A lysine on an exposed helix is the only positively charged residue at this site on a peptidoglycan binding-like domain-containing protein from Chromatiaceae. The binder is an antibody Fv, numbered sequentially along each chain. Its heavy and light chain residues carry the prefixes H: and L:, while target residues have none. All structures and effects described here are computed predictions, untested by experiment.

Target sequence: MSQLIRTGSNGALVRDLQSVINLVQRPAPTLTVDGIFGPKTYAAVITFQGRSALKADGLVGPLTSRALVGAVLSMALPQLRTQPR

Starting design: VH: DVQLQESGPSLVKPSQTLSLTCSVTGDSVTSDLWSWIRKFPGNRLEYMGYVLYDDVTYYNPSLKSRISITRDTSKNQYYLDLNSVTTEDTATYYCANDVGSYWGQGTLVTVSA VL: DIVLTQSPATLSVTPGNSVSLSCRASQSVGVLVHWYQQKSHESPRLLIKYASRLNSGIPSRFRGRGRGTRFRLSINSVETEDFGMYFCQQMMVDSVTFGGGTKLEIK

Structure prediction before any mutation:
């Protein structure tokens, strides 16, 4: 059982990570959602960590995961404010 | 259709800097990870390093003090600079993308006095 | 740095027979292993990416498997065009290396 998601990880959690990064960071080019944590996914993670004032180590644990969730929620808030009155 | 083409000198003197260019057509140099690899006499491949978007780089530790890989997005090119070469740097040099789906044809560089 | 050990160094085979090539990593690389073929005077050709995914245009007689530290490339019913050098490569972020190669030659 993996304790962290990092270079060399694969599977559904990596696909979820890649999808969330694509959503919140919109890297160019977007990450292939292939479930394989390679150099491109690593670079996107350390960029996100740096922008979020986290340790930019490429390790996706509780702090990075919480920051990713927060980033998704921040995107959703403007849409909620556009509901009809 | 993606194509990569190495260019640069075929002969370099010891102690000089070896400088090579990879020209990329059919894709943007910003869209992938771009590598330099060399093949020594005797069929040994050595991964030299890569450059990625946001100028993230990796360098082979055996070359770390001598190597630089950079890119120029306006020319759609990326570059290898290898300082302080010796005859042991004689090899065929290749540029390639991330997974190695595309390779240049290779360029032989000879280091001799 | 992560060392890839390929074995055997040379493998002699009669066309039509099947072979299996080994690549062992000194520490886990997950599935971040690629296999290349290189014939004389040619650039390397990608066969298998991410341990087991066949590259487009590569015949289905090539198959890769493995994860972690042990990887194999299989060639079912070797054809005369298959002779040449075979390299494994691992591509972890902080280490990228090739194996020493296996020469596949006619018996």
């Amino acid at each position: 059982m993996s304790q962290l998601i990092r270079t060399g990880s694969n599977g559904a959690l990596v696909r979820d990570l890649q999808s969330v990064i694509n959503l919140v960071q919109r890297p160019a080019p977007t990450l292939t959602v292939d479930g394989i944590f390679g150099p491109k996914t690593y670079a996107a993670v350390i960029t996100f960590q740096g922008r979020s004032a986290l340790k930019a180590d490429g390790l996706v644990g509780p702090l990075t995961s919480r920051a990713l969730v927060g980033a998704v929620l921040s995107m959703a808030l403007p849409q909620l404010r556009t509901q009809p009155r | 259709d993606v194509q990569l083409q190495e260019s640069g000198p075929s002969l370099v003197k010891p102690s000089q800097t070896l400088s090579l260019t990879c020209s990329v057509t059919g894709d943007s140099v910003t869209s992938d990870l771009w590598s330099w690899i060399r093949k020594f006499p005797g069929n040994r491949l050595e991964y030299m390093g890569y450059v990625l978007y946001d100028d993230v780089t990796y360098y082979n530790p055996s070359l770390k003090s001598r190597i630089s890989i950079t890119r120029d997005t306006s020319k759609n090119q990326y570059y290898l600079d290898l300082n302080s070469v010796t005859t042991e740097d004689t090899a065929t040099y290749y540029c390639a993308n991330d997974v190695g789906s595309y390779w240049g044809q290779g360029t032989l560089v000879t280091v001799s006095a | 740095d992560i060392v890839l050990t390929q074995s055997p160094a040379t493998l002699s085979v009669t066309p039509g027979n099947s072979v299996s090539l080994s690549c062992r990593a000194s520490q886990s690389v997950g599935v971040l292993v690629h296999w290349y073929q290189q014939k004389s005077h040619e650039s390397p050709r990608l066969l298998i990416k991410y341990a087991s995914r066949l590259n487009s245009g590569i015949p289905s007689r090539f198959r890769g498997r493995g994860r972690g530290t042990r990887f194999r490339l299989s060639i079912n019913s070797v054809e005369t065009e298959d002779f040449g050098m075979y390299f494994c490569q691992q591509m972890m972020v902080d280490s990228v290396t090739f194996g020493g190669g296996t020469k596949l030659e006619i018996k």

Initially, H:Asp32 and H:Asp98 form salt bridges with Lys40, and CDR-H2 rests against the same helix at Lys40 and Ala43. The light chain covers loop residues Thr7, Gly8, Asn10, Ile36 and Gly38 and reaches the helix at Pro39 and Tyr42. Each round is built on, and compared with, the baseline, meaning the best design so far.

## Round 1

L:Leu32Tyr makes predicted binding weaker. The CDR-L1 leucine lies against Gly8 and Gly38, whereas the variant cannot be placed reliably on the target. Glycines allow close approach to the backbone, which may leave too little room for a ring.

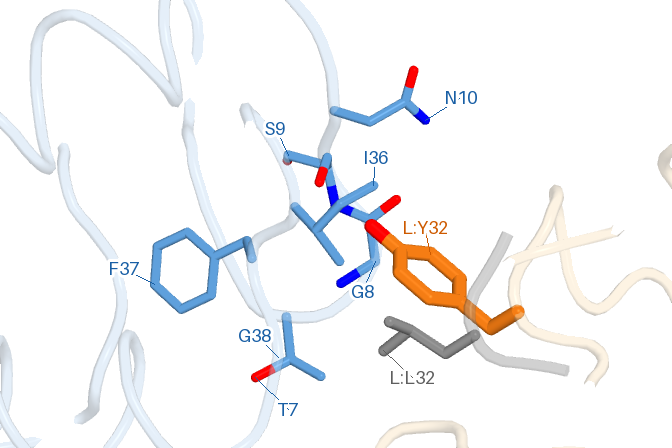
L:Leu32Tyr near Gly8 and Gly38, with the old side chain gray, the new one orange and target residues blue. These views use one predicted model apiece and draw its polar contacts as dashes; the text goes by what most predictions agree on, which may be fewer bonds.

## Round 2

With H:Leu33Phe, H:Asp98Glu and L:Val29Leu together, computed binding goes down. In the baseline, H:Leu33 contacts Pro39, H:Asp98 pairs with Lys40, and L:Val29 has no stable contact. All the replacements add size, but the resulting pose is too uncertain to identify a cause.

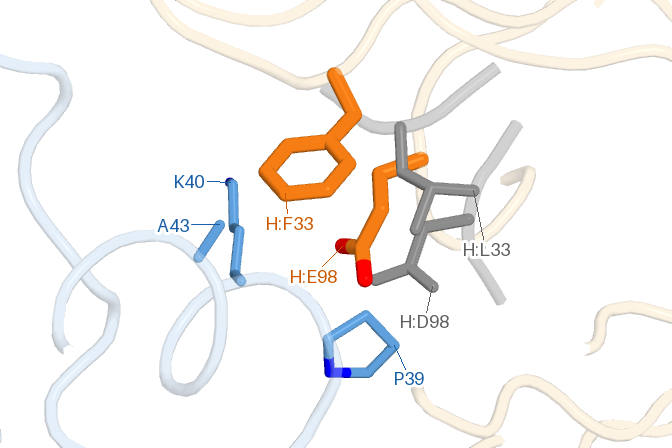
H:Leu33Phe and H:Asp98Glu with Pro39, Lys40 and Ala43.

## Round 3

H:Asp55Val greatly improves the modelled interface and enters the baseline. The CDR-H2 aspartate makes no lasting contact, while valine sits against Ala43 and Ile46. Nearby, H:Leu52 gains Pro39 and H:Val56 gains Tyr42; H:Asp98 loses its packing against Lys40 but keeps the salt bridge. A nonpolar side chain probably suits this hydrophobic helix face better than a carboxylate, which is costly to bury.

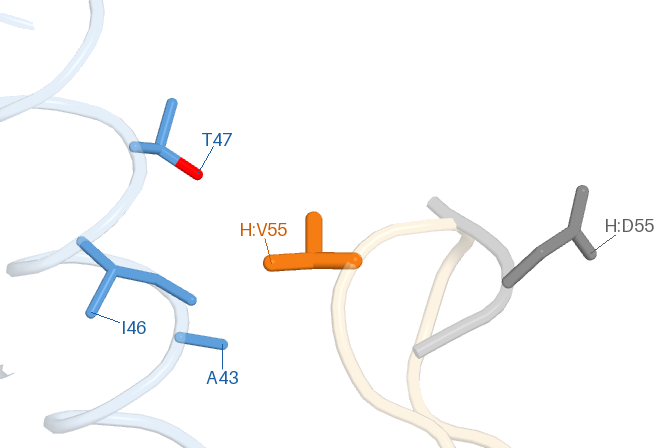
H:Asp55Val with Ala43, Ile46 and Thr47, the old binder superimposed on the new pose.

## Round 4

The predicted effect of L:Val93Met is strongly negative. This CDR-L3 valine contacts Thr7, Pro39 and Tyr42. Methionine keeps Thr7 and Tyr42 but gives up Pro39, which L:Met91 now engages. That small exchange does not explain so large a drop, though a flexible, unbranched chain may fit less snugly.

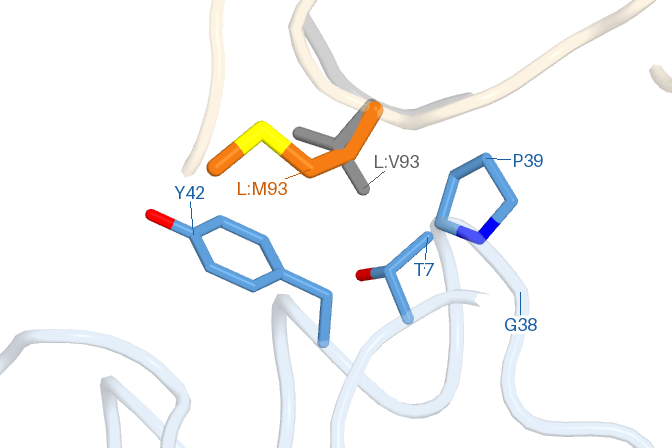
L:Val93Met with Thr7, Pro39 and Tyr42.

## Round 5

Computed binding goes down with H:Tyr50Asn. The CDR-H2 tyrosine only grazes Pro39, and asparagine has no stable target contact, although H:Asp98 regains its packing against Lys40. The ring may matter mainly as support for neighbouring binder residues.

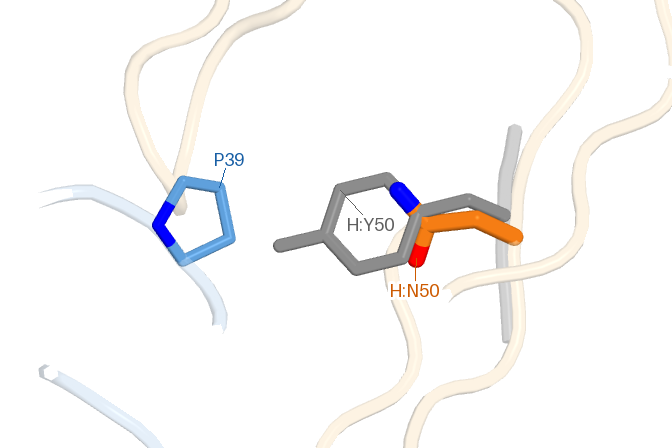
H:Tyr50Asn beside Pro39.

## Round 6

Combining H:Asp54Ser, L:Met91Phe and L:Met92Ser makes predicted binding much weaker. In the baseline, H:Asp54 has no regular contact, L:Met91 brushes Pro39, and L:Met92 rests on Thr7. No dependable pose emerges for the variant. Crowding at Pro39 and lost cover over Thr7 are both plausible, but neither is isolated.

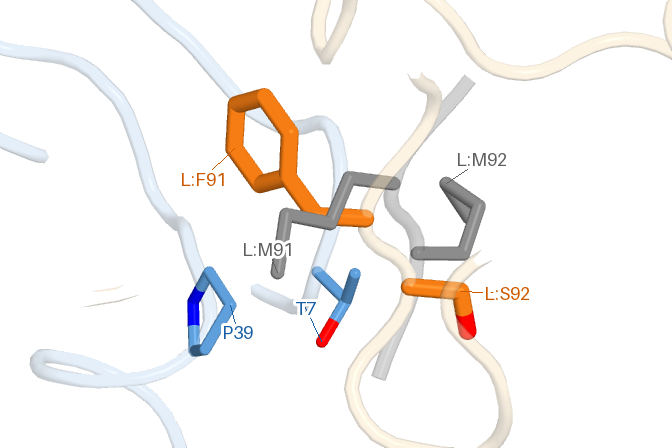
L:Met91Phe and L:Met92Ser with Thr7 and Pro39.

## Round 7

L:Val31Lys has a positive predicted effect and is carried forward. Lysine preserves the CDR-L1 contact with Asn10, and L:Arg53 gains a salt bridge to Asp34. A long side chain with a charged tip may suit this polar loop better than valine, although the contacts do not establish the source of the gain.

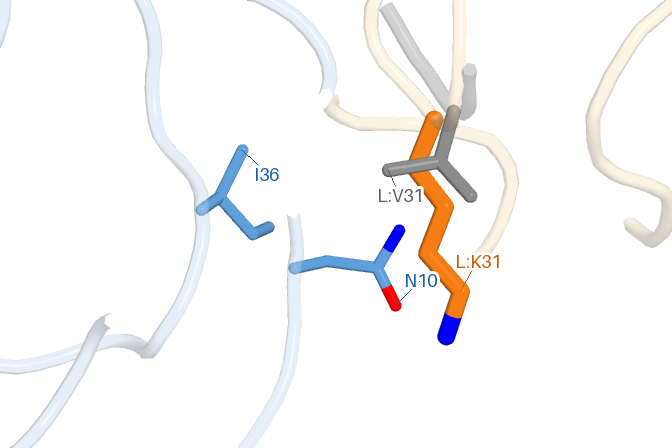
L:Val31Lys with Asn10 and Ile36.

## Round 8

H:Ser31Gln leaves computed binding essentially unchanged, and the baseline keeps serine. Both side chains only skim Pro29, so extra length alone appears to add little at this CDR-H1 position.

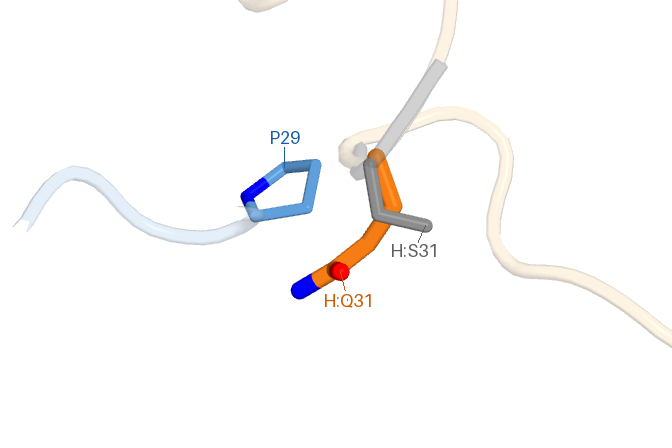
H:Ser31Gln beside Pro29.

## Round 9

Under H:Tyr50Ser, L:Lys31Gln and L:Leu32Tyr, the modelled interface deteriorates sharply. The original residues lie at Pro39, Asn10 and Gly38, respectively, and the variant has no reliable pose. The result agrees with rounds 1 and 5, where introducing L:Tyr32 and removing H:Tyr50 are each unfavourable, but the contributions here cannot be separated.

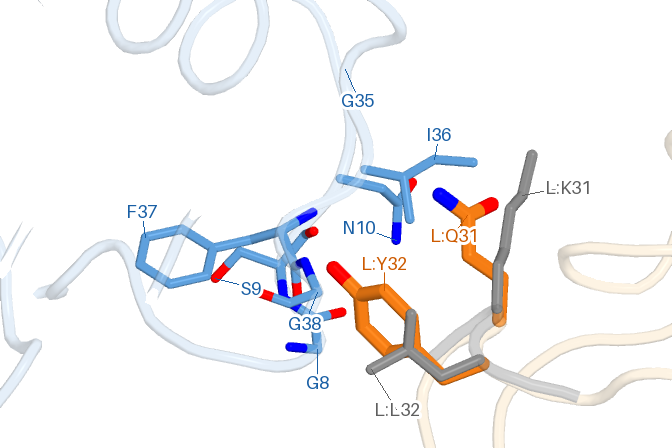
L:Leu32Tyr and L:Lys31Gln near Gly8, Asn10 and Gly38, the variant superimposed on the earlier design's pose.

## Round 10

Predicted binding is weaker with H:Asp98Tyr. The CDR-H3 aspartate forms a salt bridge with Lys40, whereas tyrosine lies against Pro39 and Lys40. The added packing apparently fails to compensate for the lost charge pair.

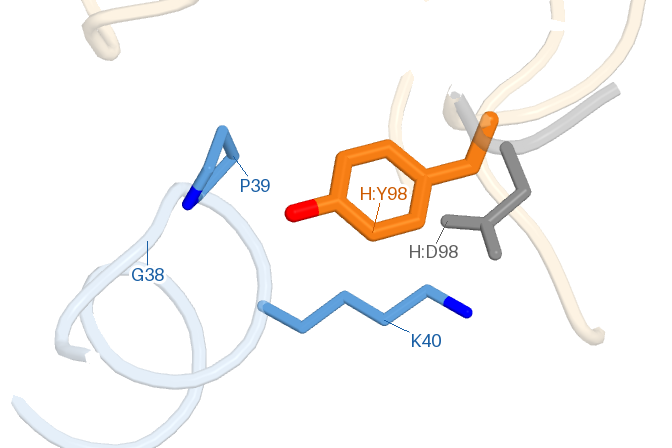
H:Asp98Tyr with Gly38, Pro39 and Lys40.

## Round 11

H:Asp98Asn sends computed binding down. The salt bridge gives way to a marginal contact with Lys40. Because asparagine is nearly the same size as aspartate but neutral, this points to the negative charge as the important feature.

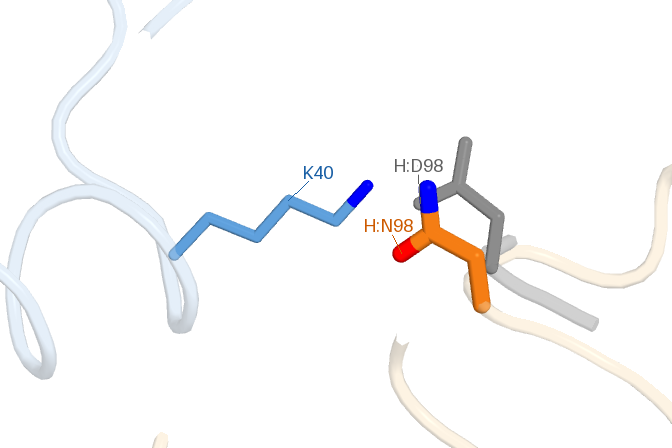
H:Asp98Asn beside Lys40.

## Round 12

L:Val93Leu has a neutral predicted effect, and valine stays. Leucine retains Thr7 and Tyr42 but loses Pro39, while L:Leu32 picks up Gly8. Methionine also loses Pro39 in round 4, so that contact alone cannot account for its penalty. Branched side chains may simply fit this position better.

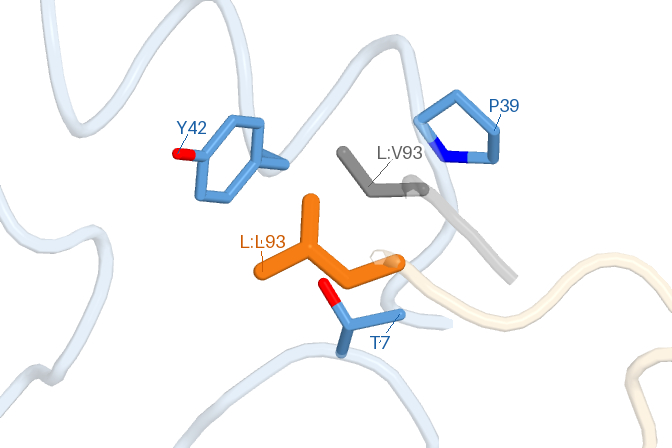
L:Val93Leu with Thr7, Pro39 and Tyr42.

## Round 13

The modelled interface deteriorates markedly with L:Gly30Asn. Glycine lies just within reach of Gly8, and asparagine makes firmer contact. L:Leu32 also gains Gly8, L:Arg53 gains Ile36 and H:Ser31 gains Pro29, but L:Lys31 loses Asn10 and L:Leu32 loses Gly38. The added side chain seems to push CDR-L1 out of its favoured position.

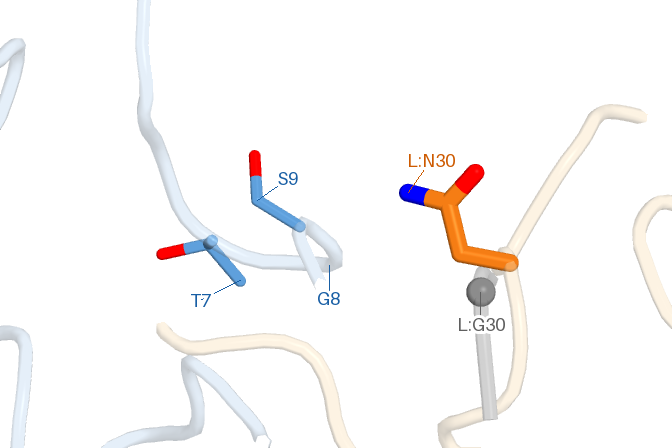
L:Gly30Asn with Thr7, Gly8 and Ser9.

## Round 14

H:Tyr53Gly, H:Val55Leu and L:Leu32Ser together have a strongly negative predicted effect. H:Gly53 lacks the tyrosine's contacts with Pro29 and Ala43, and H:Leu55 keeps Ile46 but loses Ala43. L:Ser32 leaves Gly38 and only brushes Ile36. H:Tyr50 gains contact with Pro39, but the losses across both chains probably outweigh it, and no single replacement can be blamed.

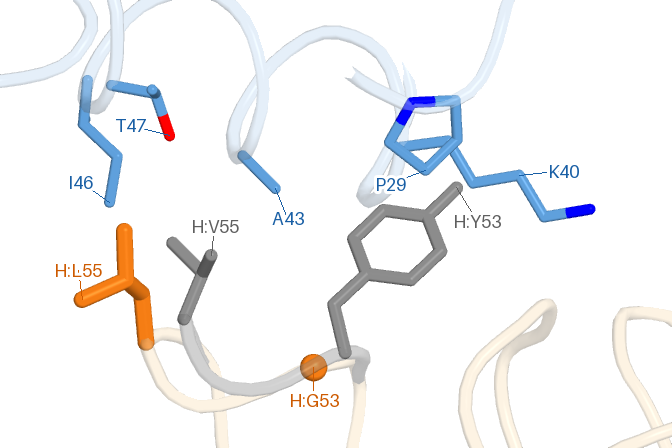
H:Val55Leu and H:Tyr53Gly with Pro29, Ala43 and Ile46.

## Round 15

Predicted binding is about the same with L:Arg53Thr, so the baseline stands. The CDR-L2 salt bridge to Asp34 disappears, and threonine makes no stable contact. This charge pair thus seems dispensable, and is unlikely to explain the gain in round 7 by itself.

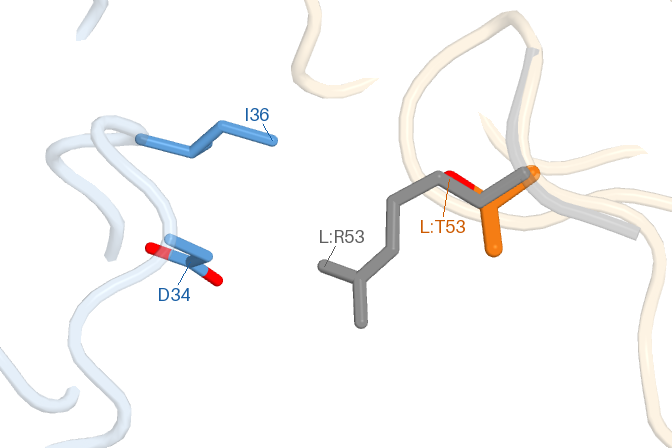
L:Arg53Thr with Asp34 and Ile36.

## Round 16

Computed binding goes up with H:Ser31Arg, H:Ser101Glu and L:Met91His, and all three join the baseline. H:Arg31 rests against Pro29, which serine only skims. H:Glu101, like the serine it replaces, has no stable target contact, and L:His91 touches Pro39 more lightly than methionine. Arginine's long side chain may provide useful packing, but the gain belongs to the combination.

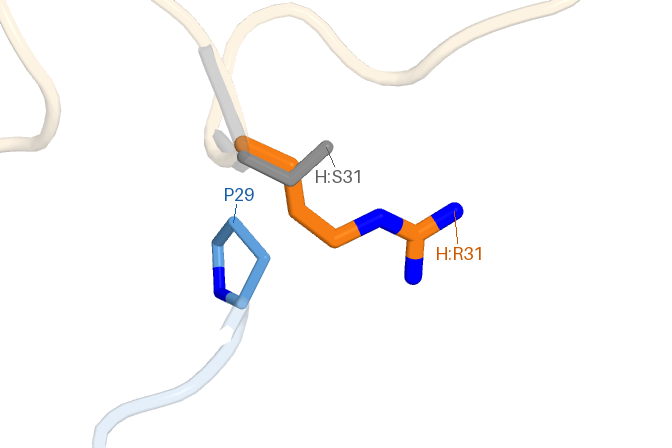
H:Ser31Arg beside Pro29.

## Round 17

With L:Val29Tyr, L:Arg53His and L:Val93Leu, predicted binding is much weaker. L:Tyr29, like valine, only grazes Gly8. L:His53 trades the Asp34 salt bridge for a faint contact with Ile36, and L:Leu93 keeps only Tyr42. H:Asp98 gains packing against Lys40, but H:Val55 loses Ala43, L:Leu32 loses Gly38, and framework residue L:Arg67 loses its hydrogen bond to Asn10. Since L:Val93Leu and a different replacement of L:Arg53 are each neutral on an earlier baseline, the bulky L:Tyr29 is a plausible but unproven cause.

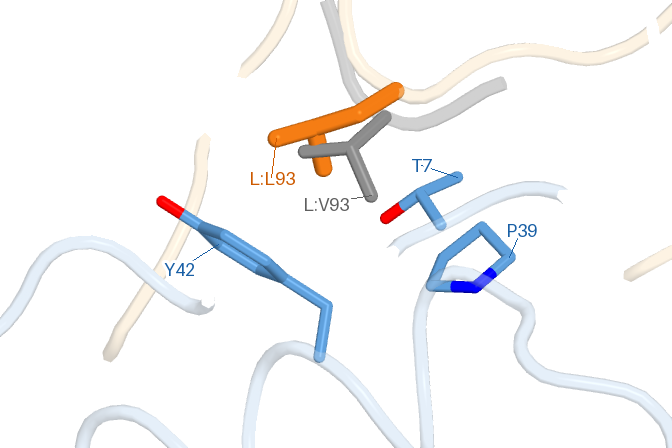
L:Val93Leu with Thr7, Pro39 and Tyr42.

## The resulting design

The round 16 design is the best overall. It carries H:Ser31Arg, H:Asp55Val, H:Ser101Glu, L:Val31Lys and L:Met91His. Its interface is modelled with confidence, and its predicted binding is much stronger than that of the starting design.

Final design: VH: DVQLQESGPSLVKPSQTLSLTCSVTGDSVTRDLWSWIRKFPGNRLEYMGYVLYDVVTYYNPSLKSRISITRDTSKNQYYLDLNSVTTEDTATYYCANDVGEYWGQGTLVTVSA VL: DIVLTQSPATLSVTPGNSVSLSCRASQSVGKLVHWYQQKSHESPRLLIKYASRLNSGIPSRFRGRGRGTRFRLSINSVETEDFGMYFCQQHMVDSVTFGGGTKLEIK

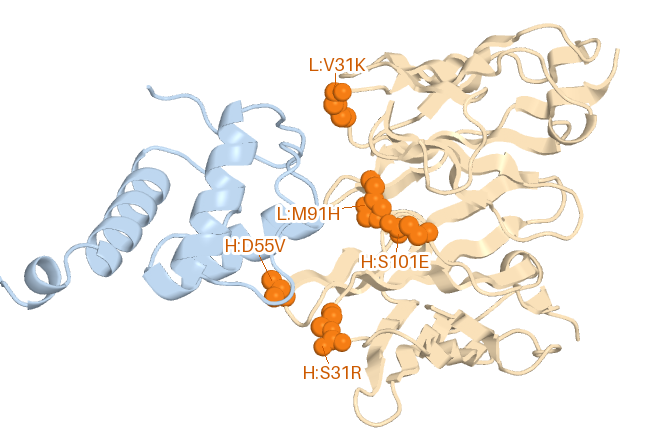
The final complex, with the target pale blue, the binder pale orange and side chains that differ from the start shown as orange spheres.

## What the target wants

On the helix, the predictions favour negative charge at Lys40 and nonpolar cover over Pro39, Tyr42, Ala43 and Ile46. H:Asp98 supplies charge that neither neutral replacement matches, alongside the untested H:Asp32. H:Val55 gives the clearest gain, within a hydrophobic surface that includes H:Leu33, H:Leu52, H:Tyr53 and H:Val56. H:Tyr50 is preferred to asparagine despite its slight contact, and L:Val93 tolerates leucine but not methionine.

At the target's loops, the models favour a close-fitting CDR-L1, with L:Gly30 near Gly8, L:Lys31 at Asn10 and L:Leu32 over Gly38. The salt bridge to Asp34 appears optional, and H:Arg31 at Pro29 is supported only as part of a combination. The predictions argue against neutralising H:Asp98, placing a carboxylate beside Ala43 and Ile46, or adding bulk where CDR-L1 meets the target's glycines.